Interviewer: The target is adenylosuccinate lyase from an unclassified Luteimonas, possibly just one domain of it: MPHRNLDTLFAAWEGELVLLFEAKPGIEEFWQHWHEREAVIERLVTPELAAFADAAFDRLLTLAEAHGYGRRPRRTATDQTADTAATPPAPNTPSTR

The starting design is an antibody Fv, numbered sequentially along each chain: VH: QVQLVQSGAEVKKPGASVKVSCKAFGYISKFDLIHWVRQAPGQGLEWVGWIFPNNGKTNYAQKFQGRVTMTRDTSISTAYMELSRLRSDDTAVYYCARSTLFILAFDIWGQGTMVTVSS VL: DIQMTQSPSSVSASVGDRVTIACRASESVVDALNWYQQRPGKAPQLLIYAADNLQSGVPSRFSGSGSGTDFTLTINSLQPEDFATYYCQQGSINGSTFGGGTKLEIK

The two are predicted to dock like this:
Amino acid sequence: MPHRNLDTLFAAWEGELVLLFEAKPGIEEFWQHWHEREAVIERLVTPELAAFADAAFDRLLTLAEAHGYGRRPRRTATDQTADTAATPPAPNTPSTR
Amino acid sequence: QVQLVQSGAEVKKPGASVKVSCKAFGYISKFDLIHWVRQAPGQGLEWVGWIFPNNGKTNYAQKFQGRVTMTRDTSISTAYMELSRLRSDDTAVYYCARSTLFILAFDIWGQGTMVTVSS
Amino acid sequence: DIQMTQSPSSVSASVGDRVTIACRASESVVDALNWYQQRPGKAPQLLIYAADNLQSGVPSRFSGSGSGTDFTLTINSLQPEDFATYYCQQGSINGSTFGGGTKLEIK
Repeated sequence: MPHRNLDTLFAAWEGELVLLFEAKPGIEEFWQHWHEREAVIERLVTPELAAFADAAFDRLLTLAEAHGYGRRPRRTATDQTADTAATPPAPNTPSTR
Repeated sequence: QVQLVQSGAEVKKPGASVKVSCKAFGYISKFDLIHWVRQAPGQGLEWVGWIFPNNGKTNYAQKFQGRVTMTRDTSISTAYMELSRLRSDDTAVYYCARSTLFILAFDIWGQGTMVTVSS
Repeated sequence: DIQMTQSPSSVSASVGDRVTIACRASESVVDALNWYQQRPGKAPQLLIYAADNLQSGVPSRFSGSGSGTDFTLTINSLQPEDFATYYCQQGSINGSTFGGGTKLEIK
């Protein structure tokens, strides 16, 4: 099981995030970086590694929240009521480009 | 247009220290890293470490832990690398180079500083 | 540390030739692999970043390919100014490593 490669990638990504927090990026800059790294790592996640990857992603999301980068609700025009009524700040990473 | 300009050549004796400077001219992003890379005569490139000028945090190659110190002075856009307890095999050209923290490719390089260590 | 192995260590070629240089990482670096050209007495210059992206100003005869552990730099129609030493480099915030270099010489 090659979770050693995922460990290495998550450790590198965490190092990047720590520096990124110090540079105080805007919300959109931050989540663009997050999405790019998430996509790289997701290509390596197999069913056997899914729980490991989920735990690592959750840890990094908690770290991001601690630095002021809370999840941003994603809303479509037709589905806005369901998302807003259930959870005002939900884990959601919008594409804003 | 970004340019990195390094301090001049140094001649040192074994056991001494050397401090090389790297001054940046032009736009420097708050996301930029300054790397140090050395090259012994006739040899390949060897990464020494990086400094993040935004907060002064550093990361050093294992080989240099305990002997290298990287610092910066943001008021004059200058990064420094100090190497202590010099040995003859530290003789090399020392380059500073820039990347962002997003893509660790070195797109801007200083001209290099020759450091010669001889008894 | 991730080790980077380049081959060949040197190659002789003529103007107009197609040249291929290989780089192998000891662990997967996904696409975090960069290529540099160094002419004698000069600082290195970035050619290719993130495996296959051409740096601005670099001629299109240069290309990069590969992912994971195996990467290739290709020069399709060798020019006189291409006789230099080429390095691959893996780039990570946790550390960076260069290959040993490939010297490209005129035949």

How does it sit?

Designer: The structures and binding outcomes here are all predictions, with no measurements behind them. The antibody lies against a mostly helical surface. Heavy W50, F52, K57 and L101 gather around target L19, while heavy F31 covers target L20, A23, P25 and E29. Heavy F102 rests against target L20 and H33, and its backbone hydrogen-bonds to R37. Light V30 meets target L9 and L44, and light I93 lies along target A12, G15, E16 and L19.

Interviewer: Is L to F at heavy position 33, with F to Y at heavy position 102, neutral for binding?

Designer: No, the pair is predicted to be detrimental. Heavy L33 only grazes target L19, while heavy F102 sits against L20 and H33. The mutant has no reliable placement, so I can't apportion blame from this pair alone.

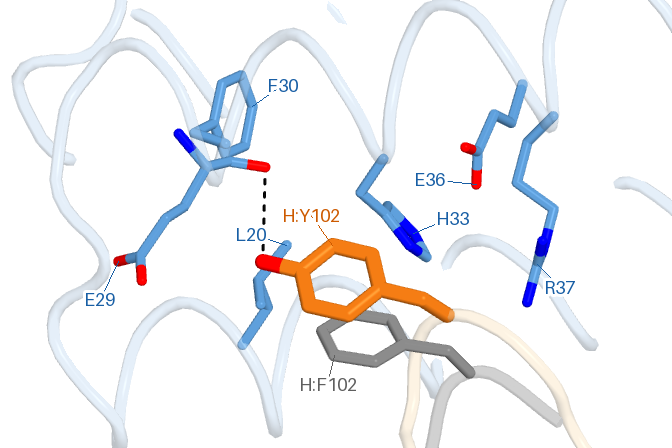
F to Y at heavy 102 near target L20, H33 and R37, with the old side chain gray, the new one orange and target residues blue. Dashes in these pictures mark polar contacts in a single prediction; the text goes by what most predictions agree on, which may be fewer bonds.

Interviewer: What is the expected outcome of F to Y at heavy position 102 alone?

Designer: Probably improved binding, so this becomes the baseline, the design that subsequent mutants build on. This CDR-H3 residue keeps target H33 and the backbone bond to R37 but leaves L20, which doesn't explain the gain. It does suggest that heavy F33 is the previous mutant's liability.

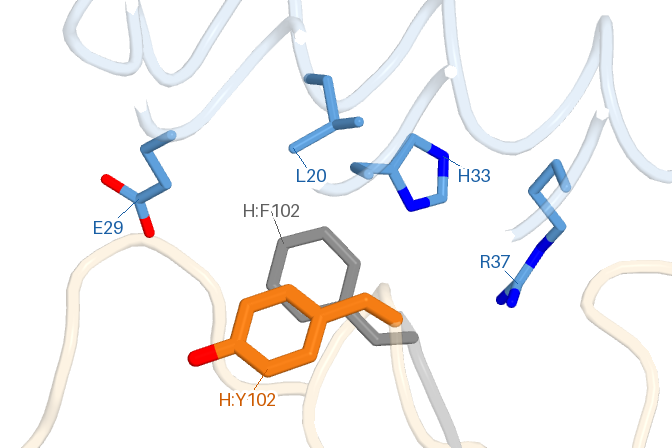
F to Y at heavy 102, beside target L20, E29, H33 and R37.

Interviewer: Can I order N to R at heavy position 55, plus V to W at light position 30, without worrying about binding?

Designer: No, predicted binding drops sharply. Heavy N55 skims target L19 and E22, and light V30 now nestles against target V40, R43 and L44. Both replacements add bulk, but without a dependable pose I can't single out either.

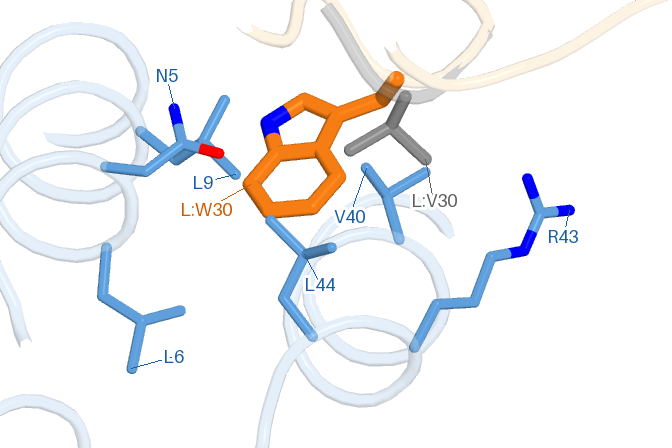
V to W at light 30, overlaid on the baseline pose near target L9, V40, R43 and L44.

Interviewer: If the binder carried N to H at heavy position 54, would binding get stronger?

Designer: No, it is predicted to weaken greatly. This CDR-H2 asparagine only brushes target E22 and A23. A ring may fit the loop poorly, though the mutant's placement is too uncertain to tell.

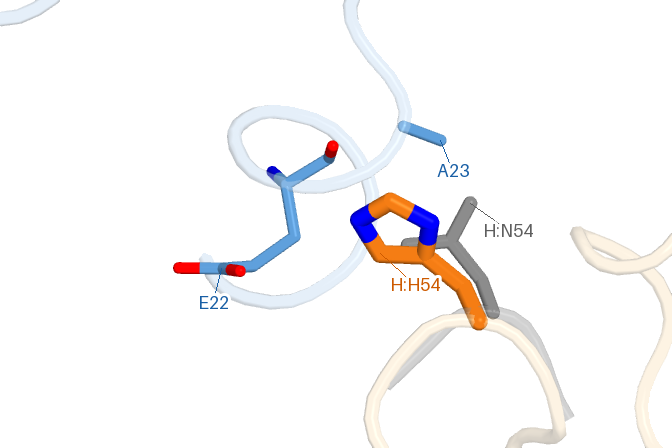
N to H at heavy 54, overlaid on the baseline pose beside target E22 and A23.

Interviewer: What would you anticipate from F to W at heavy position 31?

Designer: A steep decline in computed binding. This CDR-H1 phenylalanine fits against target L20, A23, P25 and E29, where helices meet a loop. Tryptophan yields no trustworthy pose, perhaps because its double ring is too large for the space.

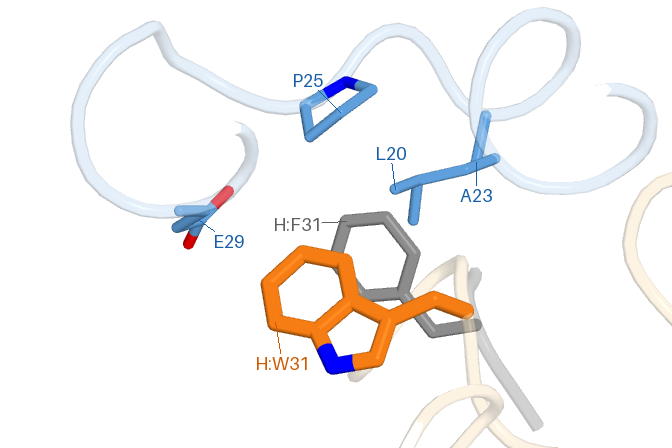
F to W at heavy 31, among target L20, A23, P25 and E29.

Interviewer: Would you expect N to Y at heavy position 55 to loosen the hold?

Designer: Yes, the modelled hold loosens drastically. Asparagine's glancing contact with target L19 and E22 gives way to an unsettled complex. Both mutants with a large residue here fare badly, so I suspect the loop prefers something compact.

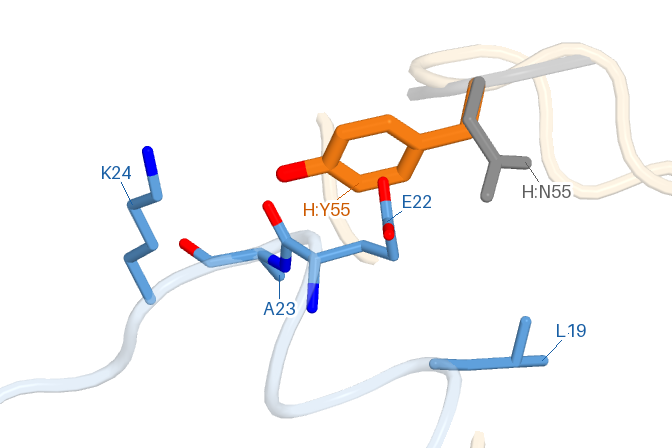
N to Y at heavy 55, overlaid on the baseline pose near target L19, E22, A23 and K24.

Interviewer: Is G to S at light position 95 a neutral change?

Designer: No, it is predicted to be beneficial, and it joins the baseline. Neither residue touches the target consistently. Elsewhere, heavy Y102 gains a hydrogen bond to target E29, and light S28 meets target L44. Serine is less flexible than glycine, so it may help indirectly by steadying CDR-L3.

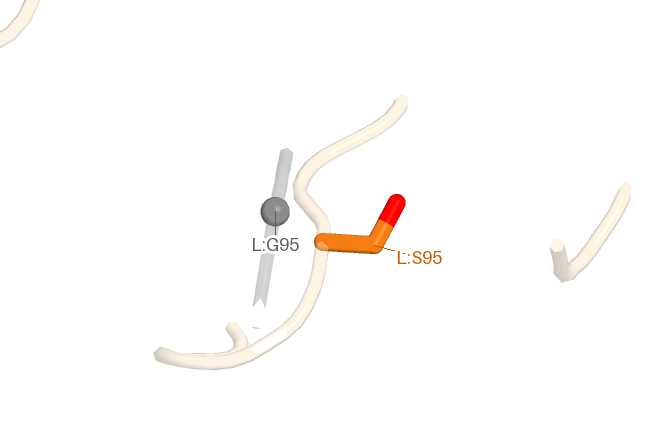
G to S at light 95, with no target residue close enough to draw.

Interviewer: What outcome is expected for V to A at light position 30?

Designer: Probably much diminished binding. Valine covers target V40, R43 and L44, whereas alanine meets L9 instead. Light S28 loses target L44, and light N94 loses target A12. A new hydrogen bond from light E27 to target T8 and contact between light D31 and target V40 apparently can't compensate.

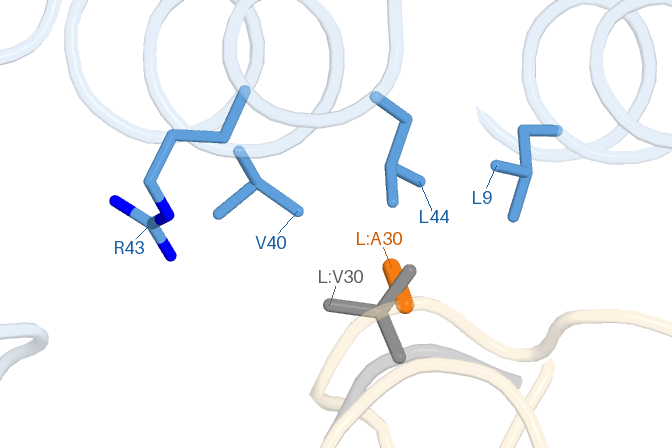
V to A at light 30, with target L9, V40, R43 and L44.

Interviewer: Can I safely order V to A at light position 30 together with A to Y at light position 32?

Designer: Yes, going by the prediction, binding should improve, and both replacements enter the baseline. Light A30 again trades valine's contacts for target L9. Light A32 has no stable contact, but tyrosine reaches target L9 and V40. Heavy Y102's bond moves to the backbone of target E29, and light S28 loses target L44. Since light A30 alone does harm, tyrosine makes the difference, plausibly by covering that hydrophobic patch.

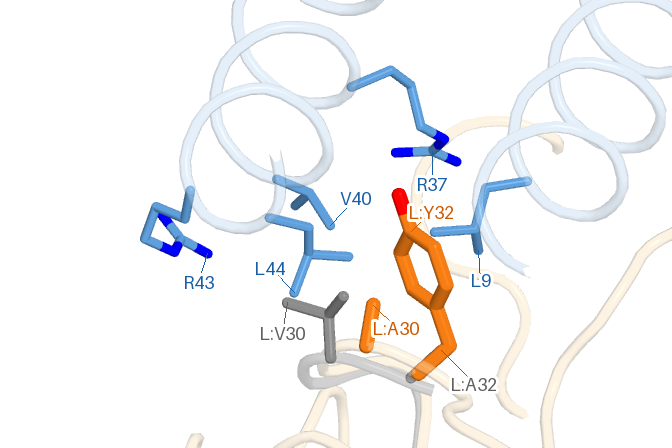
V to A at light 30 and A to Y at light 32, near target L9, V40, R43 and L44.

Interviewer: If heavy position 102 went back from Y to F, would binding strengthen?

Designer: No, predicted binding stays about the same, and the baseline keeps tyrosine. Phenylalanine retains target L20, E29, H33 and the R37 bond, giving up Q32 and the bond to E29's backbone. The hydroxyl seems dispensable in this setting, despite helping the starting design.

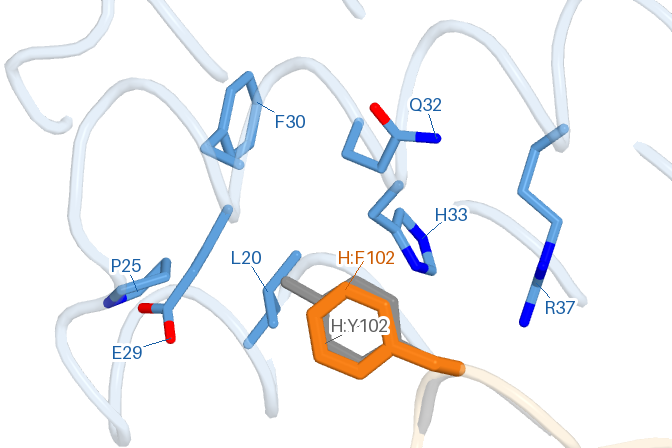
Y to F at heavy 102, with target L20, E29, Q32, H33 and R37.

Interviewer: What do you anticipate for I to R at light position 93?

Designer: A decline in modelled binding. Isoleucine lies against target G15, E16 and L19. Arginine might look like a partner for that glutamate, but it finds no lasting contact, and the antibody sits differently. This stretch of helix seems to prefer nonpolar packing.

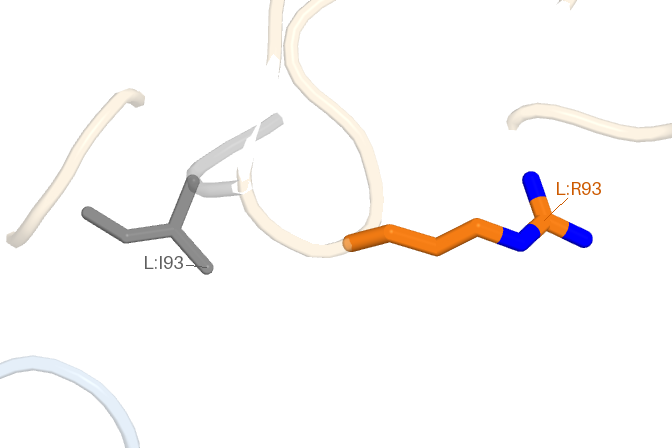
I to R at light 93, with the old binder overlaid on the new pose and no target residue near enough to draw.

Interviewer: Would Y to R at light position 32 loosen the hold?

Designer: Yes, it is expected to loosen. The ring's packing against target L9 and V40 is exchanged for a positive charge near target R37, which probably repels it. Light D31 also loses its salt bridge to target R43, light N94 leaves target A12, and heavy Y102's bond shifts off target E29's backbone to its side chain.

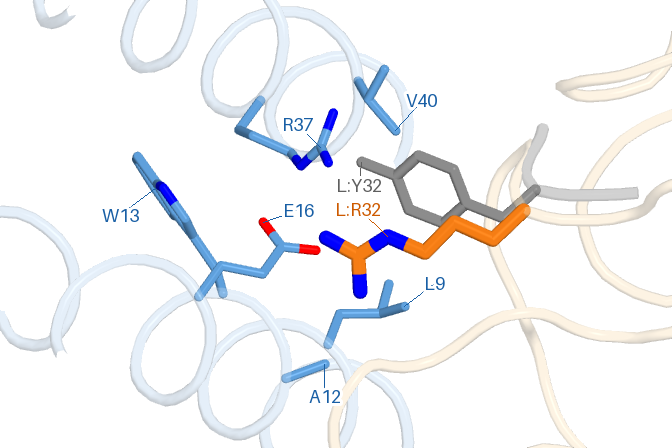
Y to R at light 32, near target L9, R37 and V40.

Interviewer: Is Y to L at heavy position 102 neutral?

Designer: No, it is computed to be detrimental. Leucine keeps target H33 and the backbone bond to R37, but loses L20, E29 and Q32. With phenylalanine tolerated, I infer that a broad aromatic ring matters beyond simply being hydrophobic.

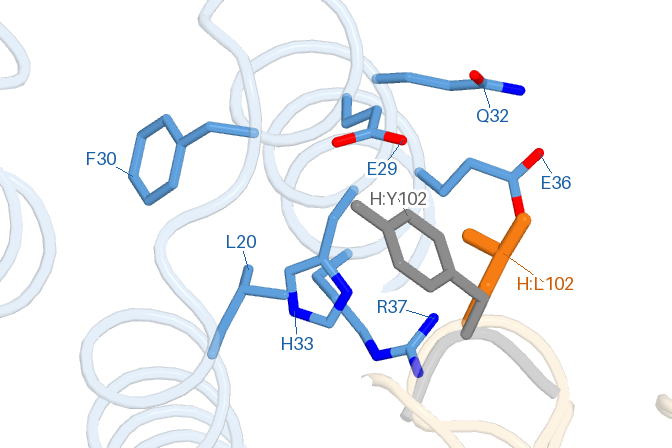
Y to L at heavy 102, among target L20, E29, Q32, H33 and R37.

Interviewer: What should I expect from Y to F at heavy position 102 with S to E at light position 92?

Designer: Greatly diminished binding is the prediction. Light S92 grazes target A12, while glutamate grazes T8. The pose shifts, light N94 loses target A12, and heavy F102 keeps only target H33 and the R37 bond. Phenylalanine alone is neutral, so suspicion falls on the larger, charged glutamate, at least in this combination.

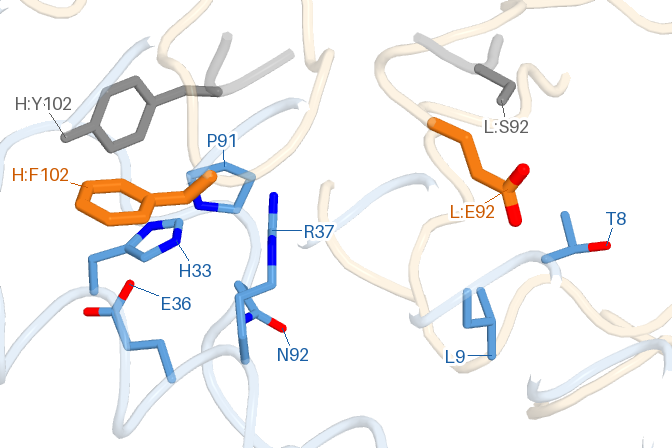
Y to F at heavy 102 and S to E at light 92, with target T8, L9, H33 and R37.

Interviewer: Can I order F to N at heavy position 31, with L to Y at heavy position 104, and keep binding?

Designer: No, predicted binding falls a long way. The baseline has heavy F31 on the patch around target L20 and P25, and heavy L104 against target E16. The mutant can't be placed with confidence. Losing the first ring or crowding in the second could be responsible.

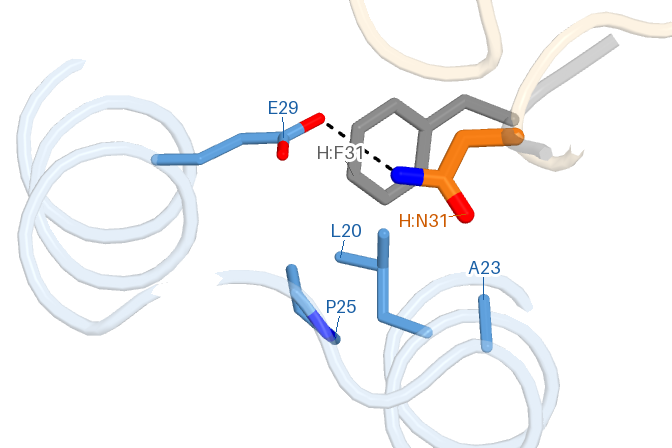
F to N at heavy 31, beside target L20, A23, P25 and E29.

Interviewer: With F to M at heavy position 31, would binding get stronger?

Designer: No, it is expected to weaken. Methionine still touches target L20, A23 and P25 but misses E29, and heavy Y102 loses its bond to that residue's backbone. A flexible nonpolar chain seems only a partial substitute for the ring.

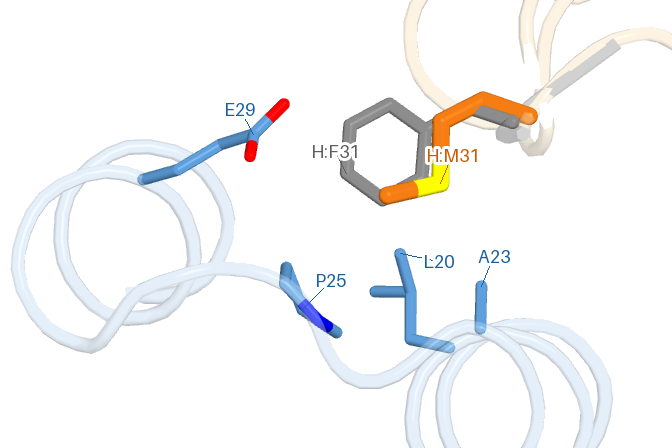
F to M at heavy 31, with target L20, A23, P25 and E29.

Interviewer: Which design ranks best overall?

Designer: The one carrying F to Y at heavy position 102, V to A at light position 30, A to Y at light position 32 and G to S at light position 95. Its predicted binding is far better than the start's, and its interface is modelled confidently: VH: QVQLVQSGAEVKKPGASVKVSCKAFGYISKFDLIHWVRQAPGQGLEWVGWIFPNNGKTNYAQKFQGRVTMTRDTSISTAYMELSRLRSDDTAVYYCARSTLYILAFDIWGQGTMVTVSS VL: DIQMTQSPSSVSASVGDRVTIACRASESVADYLNWYQQRPGKAPQLLIYAADNLQSGVPSRFSGSGSGTDFTLTINSLQPEDFATYYCQQGSINSSTFGGGTKLEIK

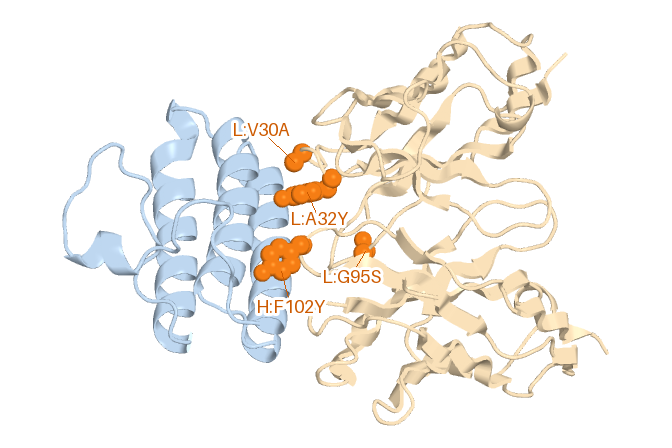
The whole final complex, with the target pale blue, the binder pale orange and side chains that differ from the start as orange spheres.

Interviewer: So what does this target want from a binder?

Designer: The predictions favor well-sized rings on its nonpolar patches: phenylalanine at heavy 31 by target L20 and P25, tyrosine or phenylalanine at heavy 102 against target H33, and tyrosine at light 32 over target L9 and V40. They also favor isoleucine at light 93 and serine at light 95. Heavy W50, F52 and L101 around target L19, and light D31 paired with target R43, support the interface, though no mutant probes them.

They argue against enlarging heavy 54 or 55, and probably heavy 33, even though those residues make little contact. They also disfavor tryptophan or methionine at heavy 31, alanine at light 30 without tyrosine at light 32, arginine at light 32 or 93, and probably glutamate at light 92.